Interviewer: What chemical problem does this site pose?

Designer: The target, a bacterial DUF3467 domain-containing protein, presents a strand whose backbone needs hydrogen-bond partners, with greasy side chains along it and both kinds of charge nearby. A 71-residue minibinder has to accommodate all of these. Every structure and binding outcome here is computed, and none is measured.

Interviewer: The target sequence is: MSDKPEGVRPQAQQIAIQSDPQSAAGVYANLMMVTHRKEEFVLDFLFVQPQQAAGGEAVASLRARVITSPEHVKRIVRALQENVRKYEAKFGPIEEATDLPKVVH

The starting binder is: MKDVRFYITQKSPTILLLLAIYRDENGKEVEQLYEIIALSEEIAQLVKEELERKKGKGLLSVDERGYLIIR

Co-folded model of the target and the binder:
């Protein structure tokens, strides 16, 4: 029975994914706000609670803020677009609200 | 930021644009755009109405990092 291959192979650049349970659980978001400056994009994921009956004021809480470089965002956009294309090829078109005409009388 | 002008435009049923125009510490006019993407038209409408209400009360501002502050 062979043992672990601890041999004289070059040091692989291995990474370990470590996360606490809170990070691994993820967040619910129903709103995303994006802005950018020269050196960074900021992606804010928020959760908007429905309006309370008495007040009429919606409550939105910031659930996650992702700050990253413009170059990385460009790659993220490309990956998301490709993944949406693959999803639609397998499961059919994703319906969006913008695909339905609004009739105002 | 004391004198920030805000403009809210609905780009689509689920997307809002919030434009902030202000002068930085050097007196230069700056435009900061926030694109807001909602899960549904209902959420977009709730956010739009809340932003308009806060704008009318002068409760929107931008901090020194360019982040939106809603009071």
């Amino acid at each position: 029975m062979s043992d672990k291959p601890e041999g004289v192979r070059p040091q692989a650049q291995q990474i370990a994914i470590q996360s606490d349970p809170q990070s691994a659980a993820g967040v619910y978001a129903n709103l995303m706000m994006v802005t950018h400056r020269k050196e960074e994009f900021v992606l804010d994921f928020l959760f908007v609670q429905p309006q309370q009956a008495a007040g009429g004021e919606a409550v939105a809480s910031l659930r996650a803020r992702v700050i990253t470089s413009p170059e990385h965002v460009k790659r993220i956009v490309r990956a998301l677009q490709e993944n949406v294309r693959k999803y639609e090829a397998k499961f059919g078109p994703i319906e969006e609200a913008t695909d339905l005409p609004k009739v105002v009388h | 930021m004391k004198d920030v002008r805000f403009y809210i435009t609905q780009k689509s049923p689920t997307i809002l644009l919030l434009l902030a125009i202000y002068r930085d510490e050097n007196g230069k006019e700056v435009e900061q755009l926030y694109e807001i993407i909602a899960l549904s038209e209902e959420i977009a409408q709730l956010v739009k109405e809340e932003l308009e209400r806060k704008k009318g009360k002068g409760l929107l501002s931008v901090d020194e990092r360019g982040y939106l502050i809603i009071r």

How do they meet?

Designer: The binder's third strand pairs with the target strand running from N30 to T35. Its helix lies near target V48 and the loop around E57, and its fifth strand reaches target V42 and R65. This design is the current lead until a variant beats it.

Interviewer: Would ordering E35→R with R53→Q give me a better binder?

Designer: No, the prediction is an equivalent one. Binder position 35 keeps its backbone hydrogen bonding and packing with target V34, which may explain why reversing its charge is tolerated. In the helix, Q53 gives up the arginine's hydrogen bond to the target's G56 backbone and only grazes E57.

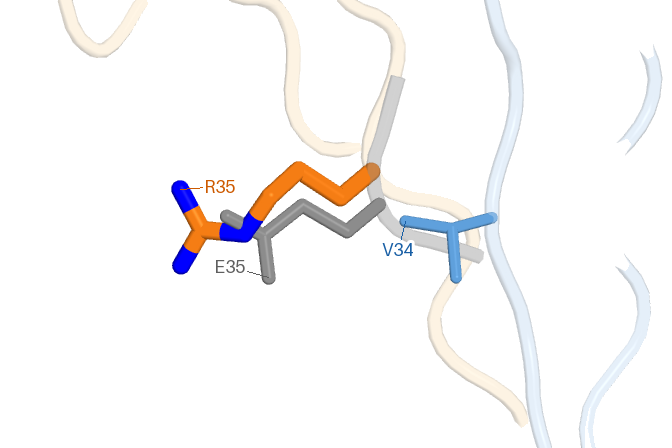
E35→R beside target V34, with the old side chain gray, the new one orange and target residues blue. The close-ups each come from a single predicted structure, whose polar contacts are dashed; the description keeps to bonds found in a majority of the models.

Interviewer: Give me a call on Q32→N with Y67→L: keep, cut or indifferent?

Designer: Indifferent; modelled binding is flat. On the third strand, the shorter N32 loses the hydrogen bonds to target T35 and the H36 backbone. On the fifth, L67 still rests on target V42 but leaves R65. The lost contacts seem dispensable here.

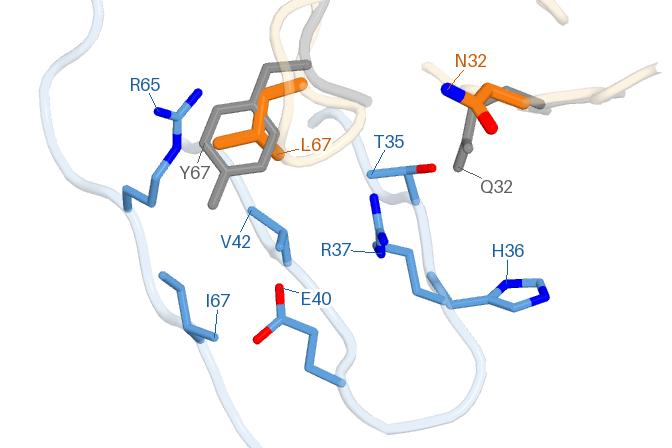
Y67→L and Q32→N with target T35, H36, V42 and R65.

Interviewer: Tell me whether E35→Y with A38→N leaves binding better or worse.

Designer: Worse, by prediction. Binder E35 pairs with target V34, and A38 just brushes target N30 and L31, but the variant has no reliable placement from which to read new contacts. Asparagine may crowd the end of the paired strand, though either replacement could be responsible.

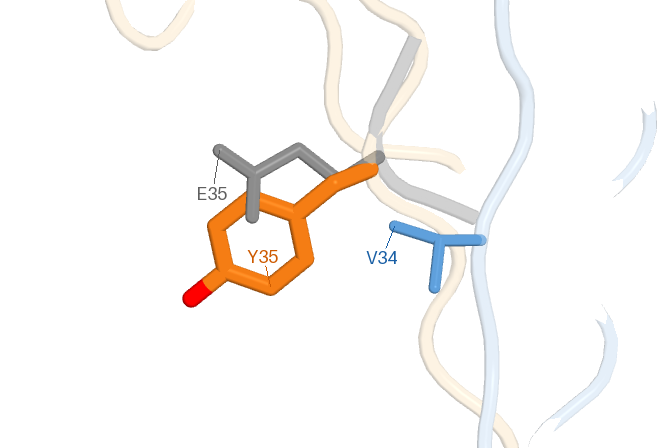
E35→Y beside target V34.

Interviewer: How do Y34→F and E50→M affect the binder?

Designer: The variant probably outperforms the current lead, and both replacements carry forward. F34 lies against target M33 and T35 as tyrosine does, without a hydroxyl to satisfy. M50 removes a negative charge close to target E57 and lightly touches A58. Either could help, even though binder Q32 loses its bond to the target's H36 backbone.

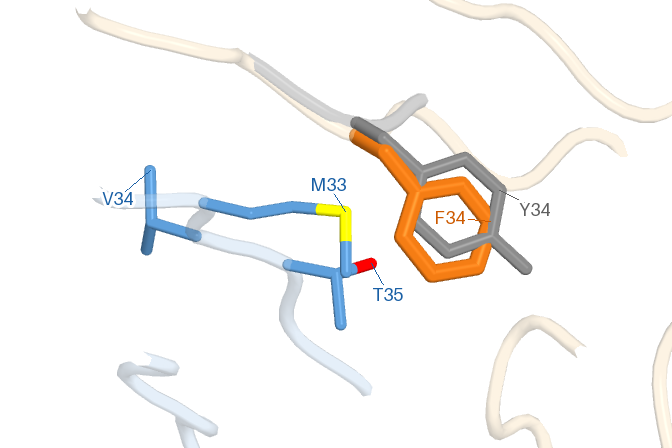
Y34→F with target M33, V34 and T35.

Interviewer: True or false: the variant with I43→R and Y67→W binds less tightly than the current lead.

Designer: True, it is predicted to bind less tightly. In the helix, R43 keeps isoleucine's packing on target N30 and V48, loses P50 and hydrogen-bonds to the V48 backbone. W67 adds target I67 to the tyrosine's contacts, and binder A38 and L46 gain packing too. Those additions don't explain the decline; placing a charge against a greasy patch might.

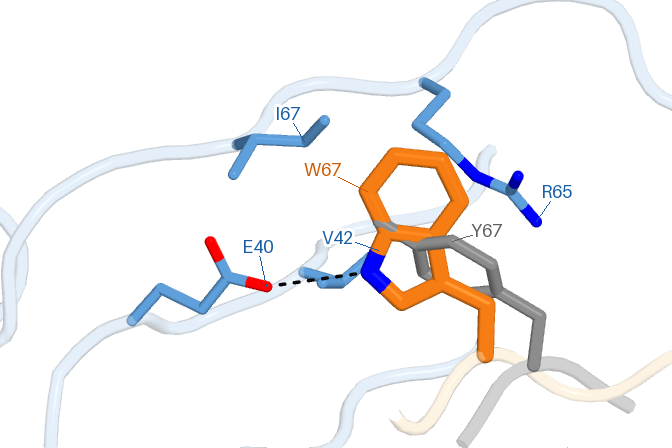
Y67→W with target V42, R65 and I67.

Interviewer: Would I get a better binder by ordering K54→M with Y67→D?

Designer: No, expect an equivalent one. M54 loses the helix's salt bridge to target E57, while D67 trades aromatic packing for salt bridges to target R37 and R65. Elsewhere, binder Q32 regains its bond to target H36, I43 leaves target V48, and binder R65 comes near the like-charged target R37. Gains and losses may cancel.

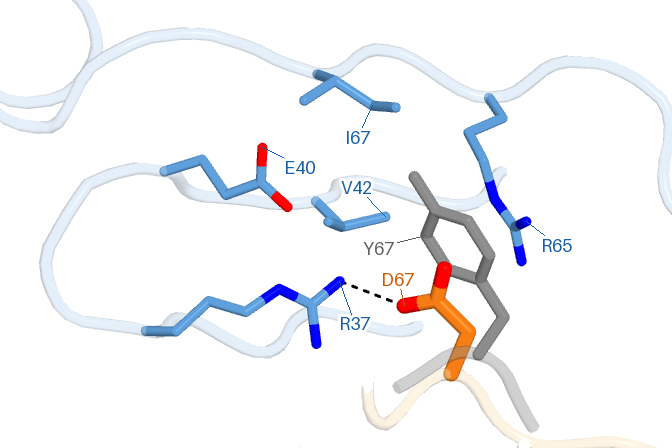
Y67→D with target R37, E40 and R65.

Interviewer: Keep, cut or indifferent on E49→A with Y67→R?

Designer: Indifferent; predicted binding holds level. Helix position 49 has no lasting target contact either way. R67 swaps the tyrosine's packing for a salt bridge to target E40 and contact with target I67, but sits near the positive target R65. Binder K54 also loses its bridge to target E57, possibly offsetting any gain.

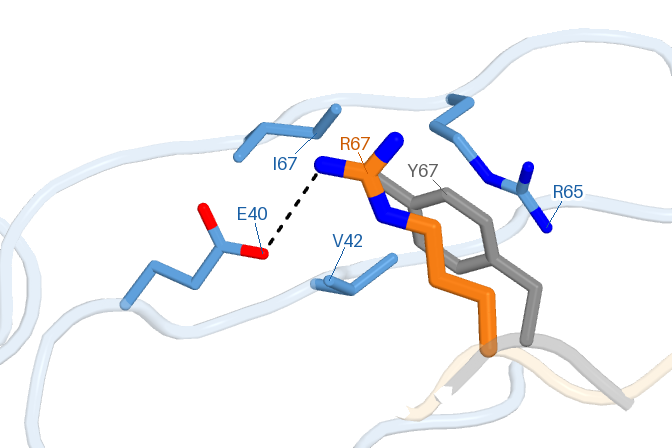
Y67→R with target E40, R65 and I67.

Interviewer: Is binding better or worse with E35→N and L39→F?

Designer: Neither; it looks about equal in the model. N35 keeps the backbone pairing with target V34 and packs against it. F39, in the loop after the strand, preserves leucine's backbone bonding and packing with target N30. Main-chain bonds can survive quite different side chains.

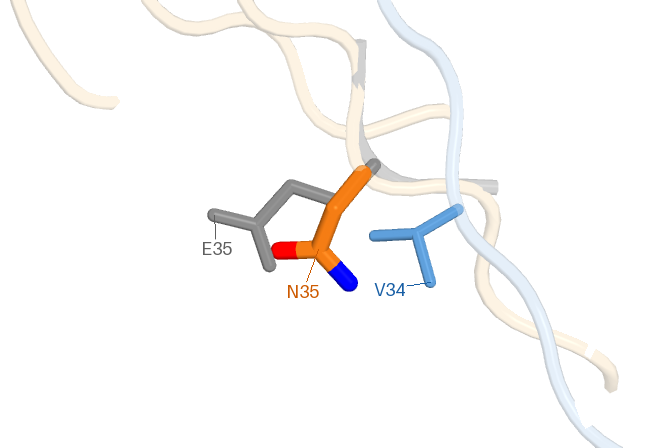
E35→N beside target V34.

Interviewer: Evaluate I37→V with E41→S.

Designer: This variant is expected to beat the current lead, and takes its place. V37 keeps the backbone pairing with target M32, and valine, like isoleucine, suits a strand. Helix position 41 makes no steady contact before or after, so the contacts leave the gain unexplained.

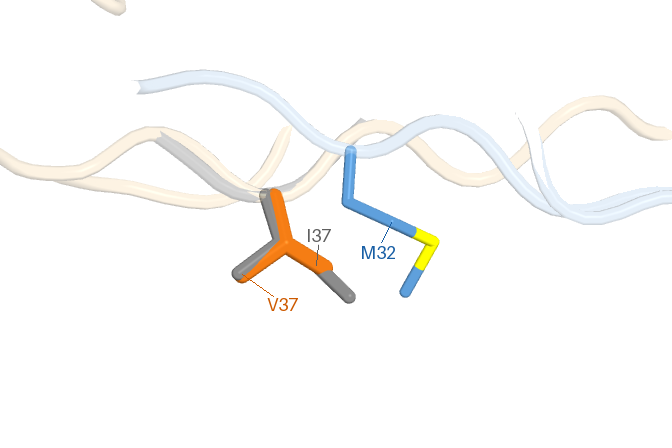
I37→V beside target M32.

Interviewer: True or false: I36→F with I70→V weakens binding.

Designer: False; modelled binding is tighter, so both replacements stay. F36 sits on target L31 and M33 as isoleucine does, and its broad ring may cover these greasy side chains more fully. Binder E35 also picks up packing on target V34. V70, on the fifth strand, makes no steady contact, nor does the isoleucine, but it could contribute indirectly.

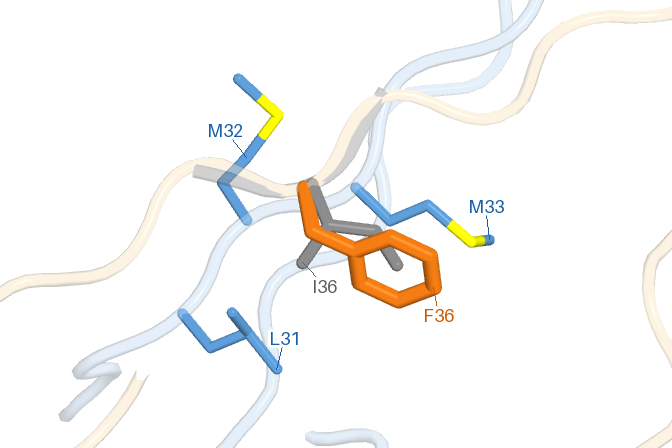
I36→F with target L31, M32 and M33.

Interviewer: Would ordering F36→I with V37→I improve on the current lead?

Designer: No, it is predicted to be a worse binder. I36 still meets target L31 and M33, and I37 still pairs with target M32. Since binder S41 and V70 remain, the decline suggests that F36, V37 or their combination matters, perhaps through fit.

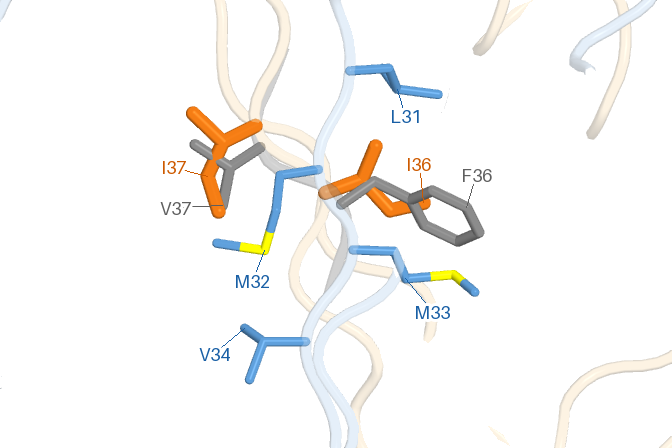
F36→I and V37→I with target L31, M32 and M33.

Interviewer: What is your call on E35→A with L46→F?

Designer: Indifferent; computed binding is about level. A35 keeps the backbone pairing with target V34 but loses the packing. In the helix, F46 shifts from target A58 to V48 and P50, while binder I43 loses contact with target N30 and V48. The ring may simply take over from its neighbour.

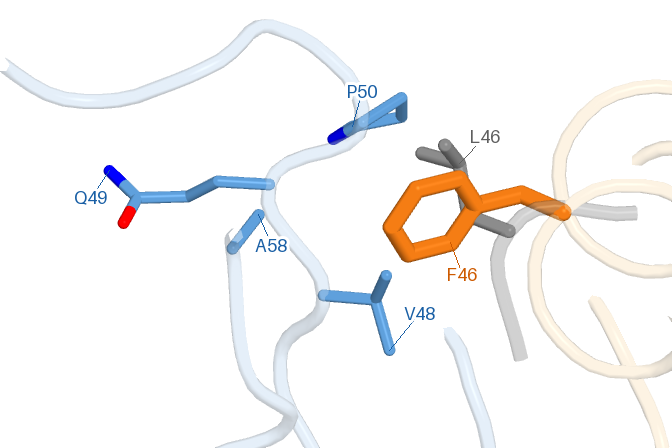
L46→F with target V48, P50 and A58.

Interviewer: Tell me how L18→I with S41→E leaves binding: better or worse?

Designer: Worse, the model says. Position 18, on the second strand, has no steady target contact either way. S41 skims target D99 and P101, and E41 loses even that. Repulsion from D99 would fit both this result and the earlier gain with serine, but I18 could also disturb the binder's fold.

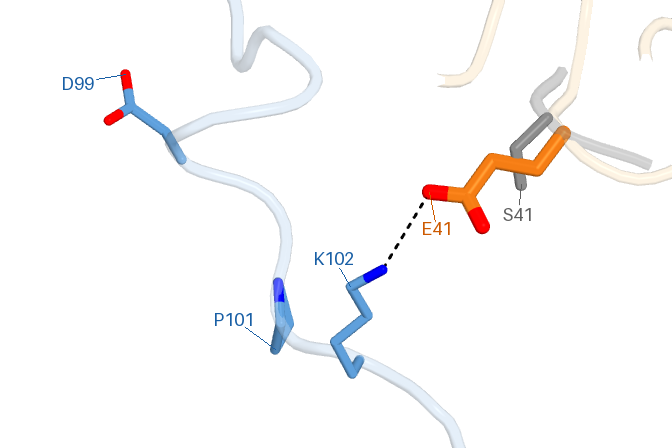
S41→E with target D99, P101 and K102.

Interviewer: How do M50→W and Y67→H compare with the current lead?

Designer: The variant probably matches it. Where methionine only grazes the target loop, W50 packs on target A58 and A60 and hydrogen-bonds to the A58 backbone. H67 exchanges tyrosine's packing for a hydrogen bond to target R65, and binder E64 gains a backbone bond with target R37. The new contacts bring no net predicted benefit.

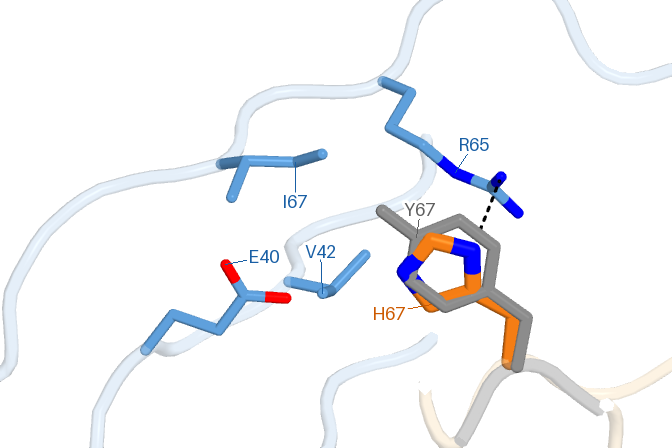
Y67→H with target V42 and R65.

Interviewer: True or false: M1→P with Y67→R makes binding less tight.

Designer: False; it is predicted to be tighter, and this becomes the current lead. Neither residue at the binder's first position holds a target contact. R67 bridges to target E40, still near target R65, and this time retains packing on target V42 without binder K54 losing its bridge. That may explain the difference from the earlier arginine variant, though the partner replacement and background differ too.

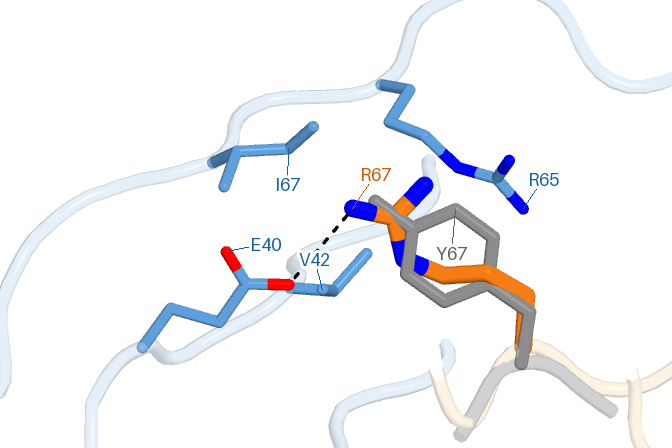
Y67→R with target E40, V42 and R65.

Interviewer: Should I order E35→P with V47→I for a better binder?

Designer: No, the prediction is far worse. P35 still shows backbone bonding and packing with target V34, but proline has no amide hydrogen to donate and fits strands poorly. In the helix, I47 adds target V48 to valine's contact with L31, and binder I43 also reaches L31. Strand distortion or crowding could be responsible.

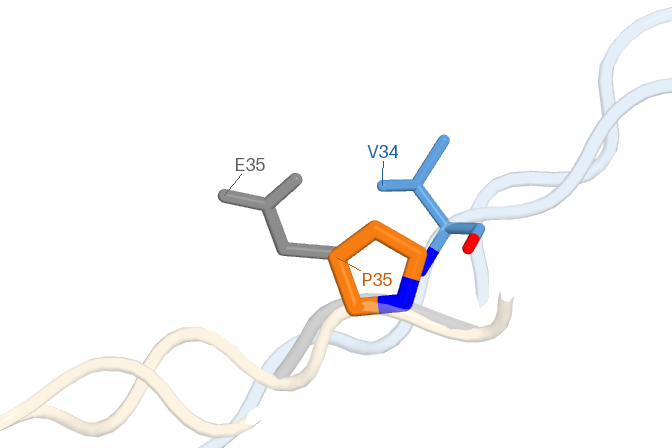
E35→P beside target V34.

Interviewer: Keep, cut or indifferent on A38→H with V47→I?

Designer: Cut; predicted binding falls sharply, and the model cannot place the binder with confidence. Binder A38 and V47 both lie by target L31, so larger side chains may overfill that space. Each position has now been enlarged in two variants that fare badly, though never alone.

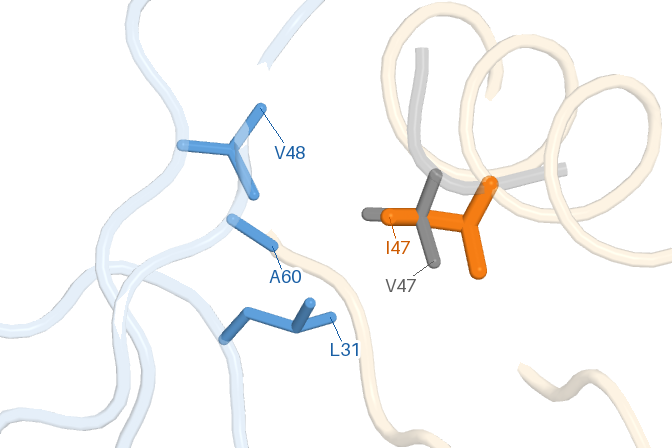
V47→I with target L31, V48 and A60.

Interviewer: Do I43→F and K54→E leave binding better or worse?

Designer: Much worse in the prediction, with no dependable bound arrangement. I43 normally nestles against target N30 and V48, where a rigid ring may not fit. Glutamate at 54 would face target E57, turning a salt bridge into likely repulsion. Their separate effects are unknown.

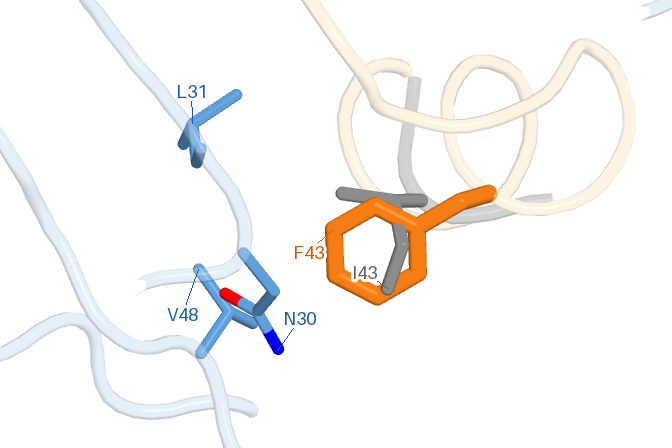
I43→F with target N30, L31 and V48.

Interviewer: Evaluate Q32→L with R53→L.

Designer: It probably underperforms the current lead. L32 cannot make glutamine's hydrogen bond to target T35, and L53 only brushes target E57, against which arginine packs. Binder P13 and L46 gain packing on target A97 and V48, respectively. Earlier polar replacements at 32 and 53 also lose contacts yet are tolerated, so greasy side chains in polar surroundings may be the trouble.

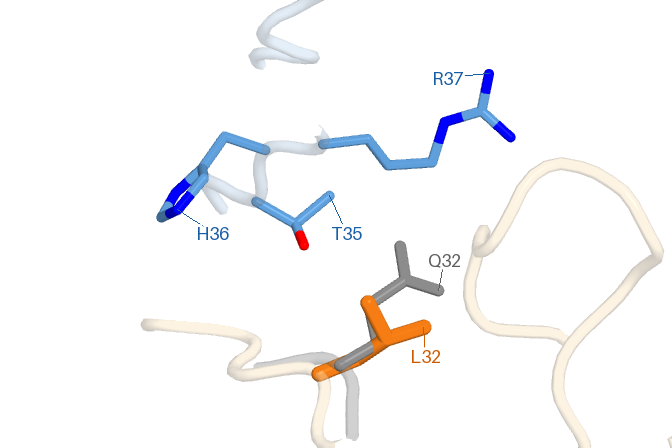
Q32→L with target T35, H36 and R37.

Interviewer: Which design is best overall?

Designer: The current lead, carrying M1→P, Y34→F, I36→F, I37→V, E41→S, E50→M, Y67→R and I70→V. It is predicted to bind far better than the start, with a confidently modelled interface.

Its sequence is: PKDVRFYITQKSPTILLLLAIYRDENGKEVEQLFEFVALSSEIAQLVKEMLERKKGKGLLSVDERGRLIVR

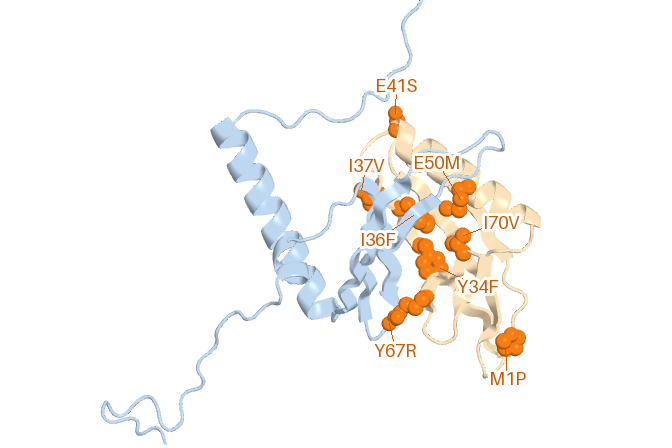
The whole final complex, target pale blue and binder pale orange, with side chains that differ from the start as orange spheres.

Interviewer: So what does this target want from a binder?

Designer: The predictions favor an unbroken edge strand, with the backbone of binder L33, E35, V37 and L39 bonding to target T35, V34, M32 and N30. Position 35 accepts charged, polar or small side chains, but proline is best avoided. Hydrophobic side chains should cover target L31 and M33, with phenylalanine at binder 34 and 36, supported by L68. Near target N30, L31 and V48, the predictions favor keeping binder A38, I43 and V47, since every variant enlarging one of them fares worse.

Around the rim, they favor polar residues at binder 32 and 53, lysine at 54, and no acid at 41, 50 or 54, near target D99 and E57. Position 67 is permissive, with the best design using arginine to reach target E40 while resting on V42. These preferences all come from paired replacements, so each is an inference, and extra contacts alone are a poor guide to predicted binding.